Mutating a nanobody against a HEPN domain protein

Target sequence, a HEPN domain-containing protein from Enterobacterales (possibly one domain of it): MMPVTADDFLKSALSFEDCRHEMTLRNRVSRAYYGAYLLARDVQIASKIKAPNGRGGVHAQLIDYYRQEMNPEMGSVSQREIAGLLSMAKVLRTKADYKLNILIPASDGSTAVRCAQDVHLIIKNHG

Starting nanobody (VHH) sequence: EVQLVESGGGVVQPGGSLRLSCVASRIDVADNPFAWYRQTPGNQRDWLATIFTEGNIFYADSVKGRFTVSRDNAKNTVYLQMNSLRPEDTALYYCRDFSRNYWGQGTLVTVSS

Predicted structure:
Amino acid sequence: MMPVTADDFLKSALSFEDCRHEMTLRNRVSRAYYGAYLLARDVQIASKIKAPNGRGGVHAQLIDYYRQEMNPEMGSVSQREIAGLLSMAKVLRTKADYKLNILIPASDGSTAVRCAQDVHLIIKNHG
Amino acid sequence: EVQLVESGGGVVQPGGSLRLSCVASRIDVADNPFAWYRQTPGNQRDWLATIFTEGNIFYADSVKGRFTVSRDNAKNTVYLQMNSLRPEDTALYYCRDFSRNYWGQGTLVTVSS
């Protein structure tokens, strides 16, 4: 039993109804990214194949795992799309979490949620 | 209602080029991310590229260097320039309004000698 799951992060992102406020929008982006990242990490852990050691820390390493199609139980097209979705959502999250001197575009919220929903859908249909 | 209409598909020889267009209605291409996908019969859609509102573009490794995404905000159009085409690029090509999840009808590209 786990207190929270990757799906709870995505649900949290979806619960932010009024993204006209900047921090609400940034929270949606950040929660959506982690909803995608954590599920993709669960799949990588279950595969028992470690993500490659590369530059950019654990987020970039997980993306490289999918970019290099390292999961033998998942099709190449699905892994390439997950890598792309994680890469795109990671860029949005970096803006939302770290770029204090800008307003992020309103579309970043719905884009990050879409990325996460697509990751979840690909993984659900695979397993 | 948002509409996306792809065009520019056709028959081309290997090594040739095509430019696909995606004309958007009721949504501004300047303010929304757009993606290109392709699909062959019996297979899932294959993501190719996404252009963000700021103009930065993410490409799938399989098409990087051969395909280029651009947009013309005045014409409300997103483009996919495809160079050095190969028979395996034969597919139905779709554009997608990524944030609102609208899809076009697709335009067929056939690469054969």

The site on the target is mostly helical. It has a hydrophobic stretch of L85, M88, V91 and L92, the polar S107, S110 and T111, and charged residues including R80, E81, K95, D108, R114 and D118. Residues are numbered sequentially along each chain, not by an antibody scheme.

All structures and binding outcomes here are computational estimates, and none has been measured. Each variant carries one mutation in the binder and is compared with the baseline, the best design up to that point.

Problem: Binder T50, in CDR2, rests against target M88. What is the expected binding outcome of T to V at position 50?

Solution: Binding is likely much impaired. V50 still touches target M88, but binder F58 no longer does. Valine has nearly the shape of threonine, so the missing hydroxyl may matter for local structure, though the contacts do not explain so large a drop. The baseline keeps T50.

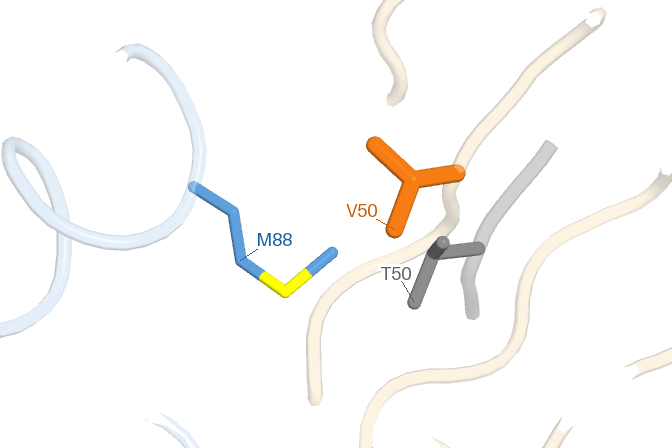
T to V at position 50 beside target M88, with the old side chain gray, the new one orange and target residues blue. In every panel, a dashed line is a polar contact in that particular model; a bond that most other predictions lack is treated as absent in the text.

Problem: Binder E54, in CDR2, forms a salt bridge with target K95 and lies near the like charge of target D108. Does E to Y at position 54 make the association less stable?

Solution: Yes, it is predicted to be far less stable. The nanobody adopts a different pose, with Y54 against target V77, E81 and I122 and hydrogen bonded to S78 and E81. The salt bridge it gives up probably helps fix the original orientation. E54 stays.

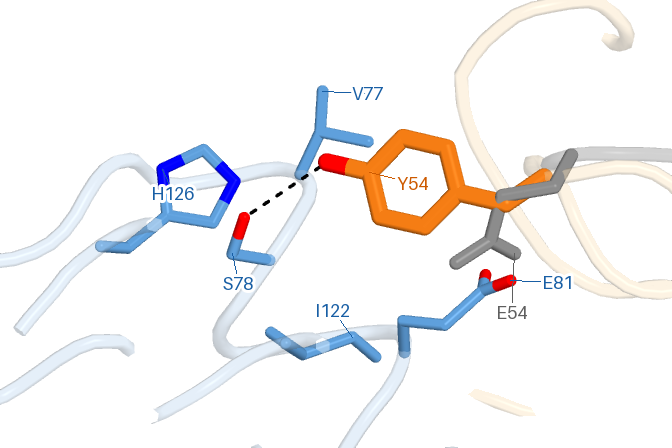
E to Y at position 54, with the old binder laid onto the new pose, near target V77, S78, E81, I122 and H126.

Problem: Binder P33, in CDR1, packs against target T111. True or false: P to N at position 33 costs the binder some binding.

Solution: True, and the predicted loss is large. N33 keeps the packing and adds a hydrogen bond to target T111, but binder Y37 and W47 lose contacts with target E81, and binder F58 leaves target M88. Fitting a longer, polar side chain here may unsettle the rest of the interface. The mutation is dropped.

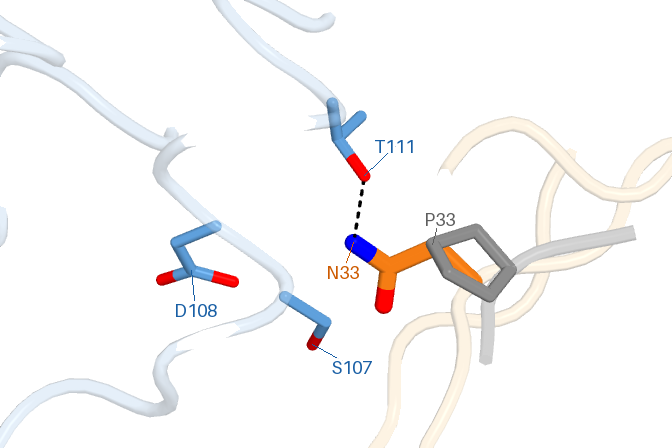
P to N at position 33, with target S107, D108 and T111.

Problem: Binder F98, in CDR3, sits against target L85, T111, R114 and C115. How does binding shift, if at all, with F to E at position 98?

Solution: Predicted binding shifts sharply downward, and the variant cannot be placed reliably on the target. Although target R114 is positive, a carboxylate is probably a poor substitute for a ring in this partly hydrophobic pocket. F98 remains.

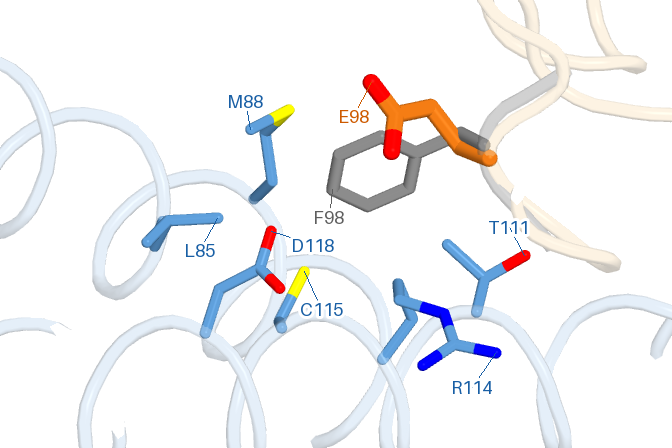
F to E at position 98, with the variant laid onto the earlier design's pose, among target L85, M88, T111, R114, C115 and D118.

Problem: Binder P33 leans on target T111. Is P to A at position 33 harmful or helpful to the complex?

Solution: Helpful, by prediction. A33 only grazes target T111, but CDR2 gains contacts: binder F52 reaches target T111, binder T53 hydrogen bonds to target S107, and binder E54 touches target P105. Binder D61 loses its packing with target R67. A small side chain may let CDR2 settle closer, as neither proline nor asparagine does. This variant becomes the baseline.

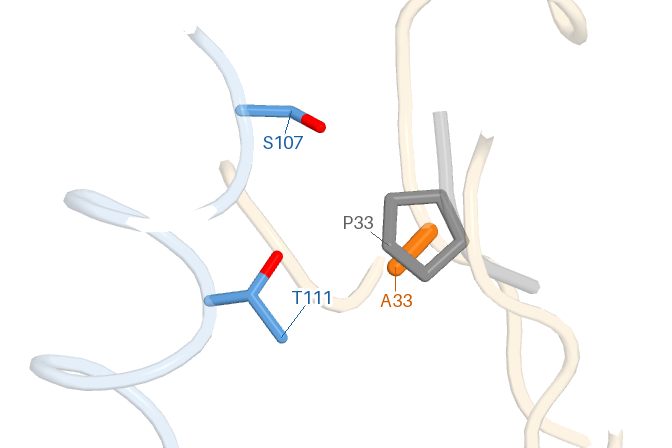
P to A at position 33, with target S107 and T111.

Problem: Binder R96, in CDR3, forms a salt bridge with target D118 and lies against target R114 despite their like charges. Predict the consequence of R to I at position 96 for target engagement.

Solution: Engagement is probably much weaker, and no dependable pose emerges. Isoleucine removes the repulsion but cannot pair with target D118, which suggests that the salt bridge is worth more than the repulsion costs. R96 is kept.

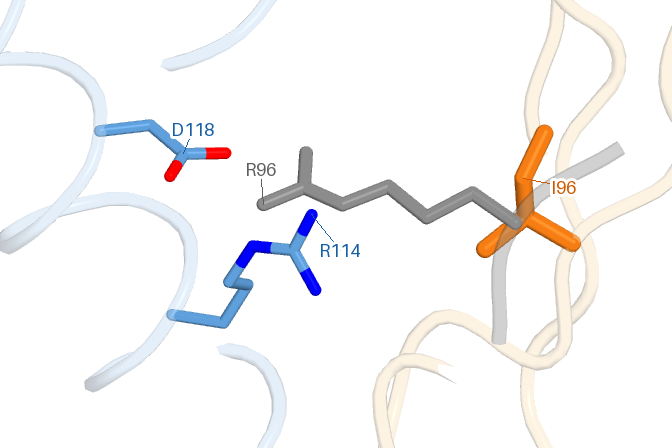
R to I at position 96, with target R114 and D118.

Problem: In the baseline, binder F98 contacts target L85, T111, R114 and C115 and makes a backbone hydrogen bond with R114. What outcome is expected from F to L at position 98?

Solution: Binding is likely impaired. L98 holds on to target R114 but loses L85, T111 and C115, while binder F52 and S99 also lose contacts with target T111. Leucine is suitably hydrophobic but seems too small to fill the pocket. The baseline stands.

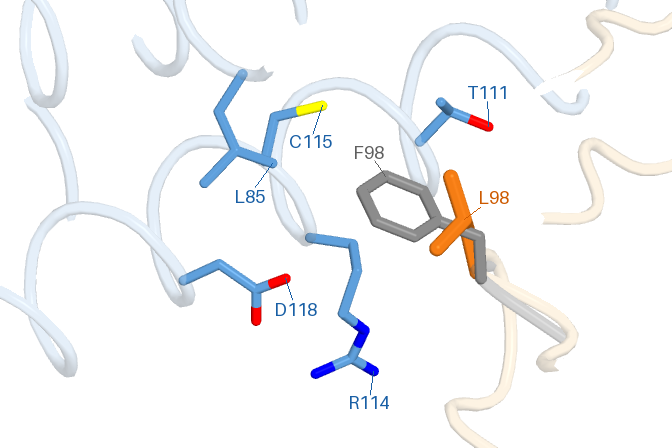
F to L at position 98, with target L85, T111, R114, C115 and D118.

Problem: Binder N101, in CDR3, lies against target R114. Does N to G at position 101 destabilize the association?

Solution: Yes, greatly, in the model. G101 scarcely reaches target R114, binder F98 loses both its packing and its backbone bond there, and binder F52 leaves target T111. New contacts from binder D31 to target S107 and binder F98 to target M88 do not compensate. Asparagine may support the loop shape that positions F98, so it stays in the baseline while glycine is set aside.

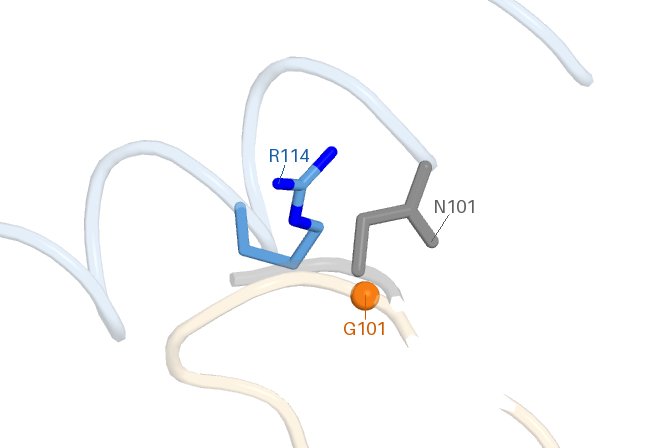
N to G at position 101, with target R114.

Problem: Binder E54 now touches target P105, as well as pairing with target K95 near D108. True or false: E to K at position 54 sacrifices binding.

Solution: True, a great deal of predicted binding is lost. The nanobody docks differently, with K54 just brushing target E81. Lysine could in principle pair with target D108, but it would also face K95. As with tyrosine, losing the acid appears to cost the pose. E54 is retained.

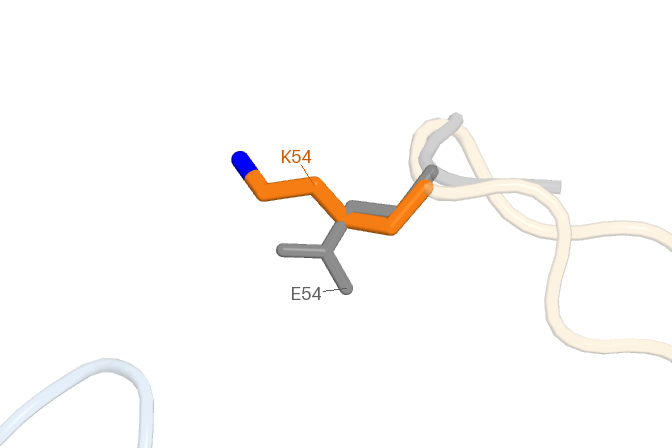
E to K at position 54, with the old binder laid onto the new pose and no target residue close enough to draw.

Problem: The ring of binder F98 lies among target L85, T111, R114 and C115. Which way, if any, does binding shift with F to Y at position 98?

Solution: It shifts far downward in the prediction. Y98 keeps target T111 and R114 but loses L85 and C115. Binder F52, T53 and S99 give up contacts with target T111 or S107, while binder D31, F52 and D61 gain others. The hydrophobic end of the pocket probably has no place for a hydroxyl. F98 stays.

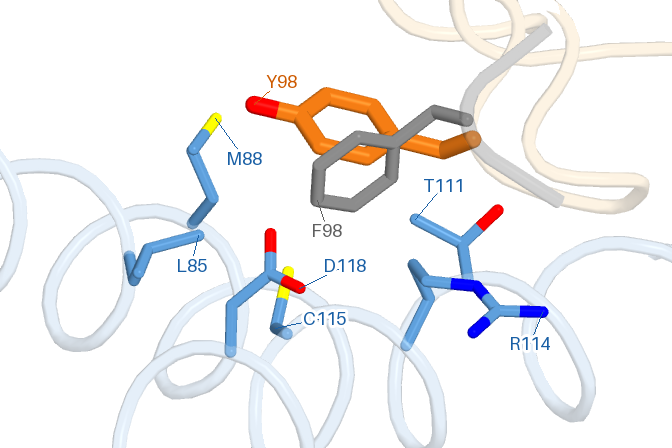
F to Y at position 98, with target L85, M88, T111, R114, C115 and D118.

Problem: Binder D31, in CDR1, makes only glancing contact with target S107. Does D to N at position 31 harm or help the complex?

Solution: Neither; it is predicted to be roughly neutral. N31 is just as marginal a contact, so charge seems to matter little at this edge of the interface. The baseline keeps D31.

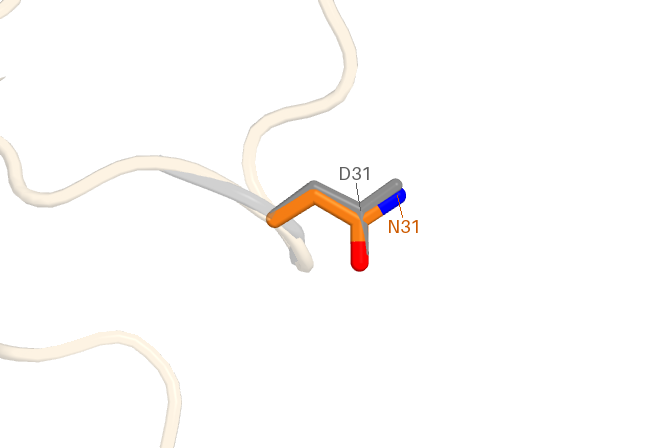
D to N at position 31, with no target residue close enough to draw.

Problem: Binder S99, in CDR3, hydrogen bonds to target T111. Predict what S to D at position 99 does to engagement.

Solution: Engagement is probably stronger. D99 hydrogen bonds to both target S110 and T111 and packs against them. Binder T53 adds packing on target S107, while binder E54 loses target P105. A carboxylate can accept bonds from two neighboring hydroxyls, which likely accounts for the gain. The baseline now carries A33 and D99.

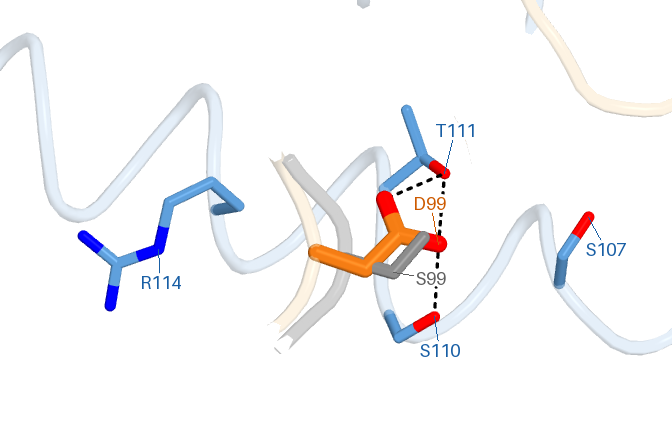
S to D at position 99, with target S107, S110, T111 and R114.

Problem: Binder F52, in CDR2, covers target M88, L92 and T111. What is the expected outcome of F to L at position 52?

Solution: Binding is likely comparable to the baseline. L52 touches all three only lightly, and binder W47 loses target M88, but binder Y37 and D61 gain packing on target E81 and R67. The ring seems less critical here than at position 98. With no clear gain, F52 stays.

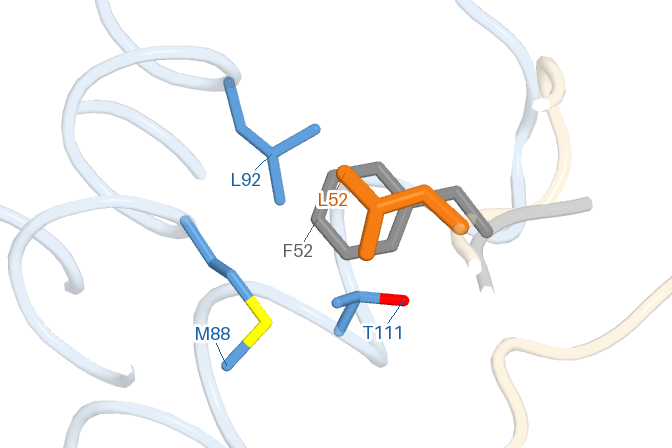
F to L at position 52, with target M88, L92 and T111.

Problem: Binder E54 still pairs with target K95, close to target D108. Does E to D at position 54 make the association less stable?

Solution: No, predicted stability is about the same. D54 keeps the salt bridge and is no longer close to target D108, a relief that brings no evident benefit. Alongside tyrosine and lysine, this suggests that the negative charge matters more than its reach. E54 remains.

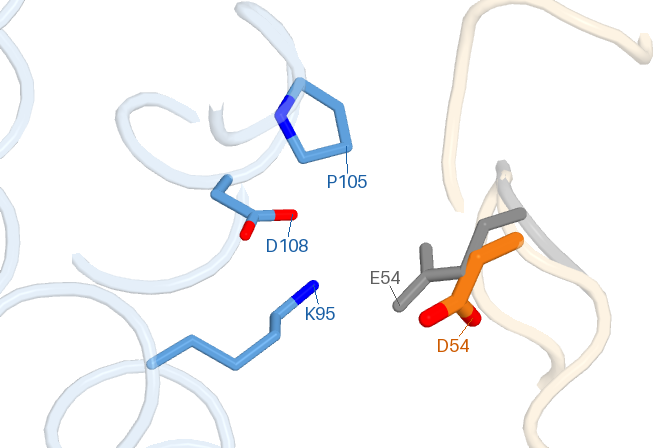
E to D at position 54, with target K95, P105 and D108.

Problem: Binder F58, in CDR2, rests on target M88 and V91. True or false: F to L at position 58 costs binding.

Solution: True, and heavily so in the model. L58 keeps both contacts and adds target S87, and binder D31, F52 and T53 make new ones. However, binder Y37 and W47 lose contacts with target E81, and binder F52 loses target T111. The ring may help seat the neighboring framework, an effect that the local contacts do not reveal. F58 is kept.

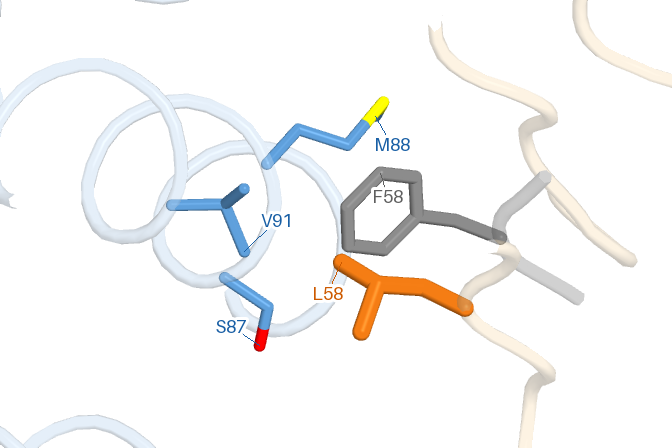
F to L at position 58, with target S87, M88 and V91.

Problem: Binder N101 still packs against target R114. How does binding shift, if at all, with N to R at position 101?

Solution: It is predicted to fall steeply, and no trustworthy pose is found. A long, positive side chain beside target R114 probably brings both crowding and repulsion. The baseline is unchanged.

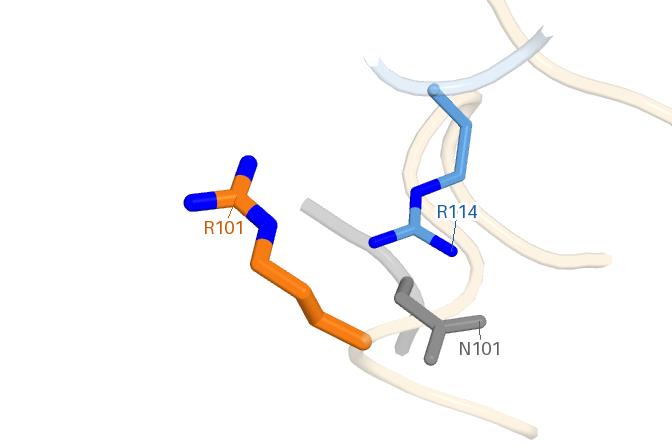
N to R at position 101, with the variant laid onto the earlier design's pose, beside target R114.

Problem: Target R114 is the packing partner of binder N101. Is N to V at position 101 harmful or helpful?

Solution: It is predicted to be very harmful. The pose shifts and V101 makes no consistent contact with the target. Binder F98 gains target M88, and binder T53 loses packing on target S107. Since glycine, arginine and valine all fare badly, the position appears to need the size, polarity or backbone preferences of asparagine. N101 stays.

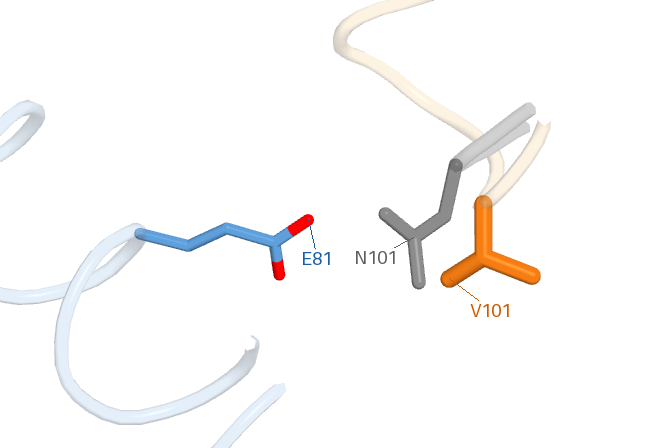
N to V at position 101, with the old binder laid onto the new pose, near target E81.

The best design overall combines P to A at position 33 with S to D at position 99. It is predicted to bind far better than the start, and its interface is modelled with confidence.

Final sequence: EVQLVESGGGVVQPGGSLRLSCVASRIDVADNAFAWYRQTPGNQRDWLATIFTEGNIFYADSVKGRFTVSRDNAKNTVYLQMNSLRPEDTALYYCRDFDRNYWGQGTLVTVSS

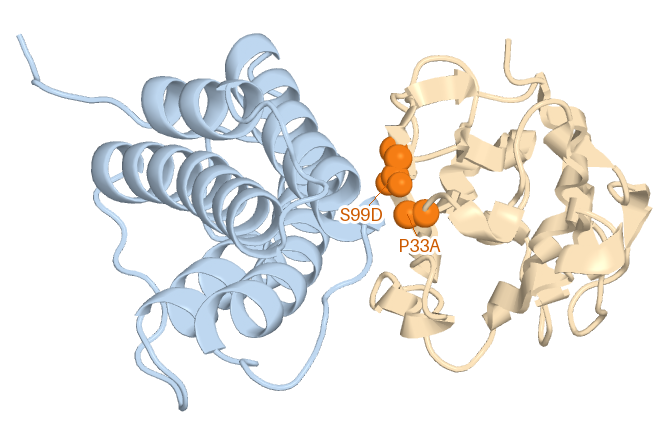
The whole final complex, with the target pale blue, the binder pale orange and the side chains that differ from the start as orange spheres.

For this target, the predictions favor a CDR3 with phenylalanine at 98 in the pocket by target L85 and C115, arginine at 96 paired with target D118, aspartate at 99 bonding to target S110 and T111, and asparagine at 101 against target R114. In CDR2 they favor threonine at 50 and phenylalanine at 58 over target M88, and either acid at 54 facing target K95. In CDR1 they favor a small alanine at 33. Binder framework residues Y37, Q44, D46, W47 and D61 also meet the target, around R67, V77, S78, R80 and E81, though none is varied here.

Position 52 tolerates leucine and position 31 asparagine. The predictions argue against removing the salt bridges at 54 and 96, replacing N101, or putting asparagine at 33, and even against similar-looking swaps at 50, 58 and 98. A new local contact is favored only when the rest of the interface stays seated.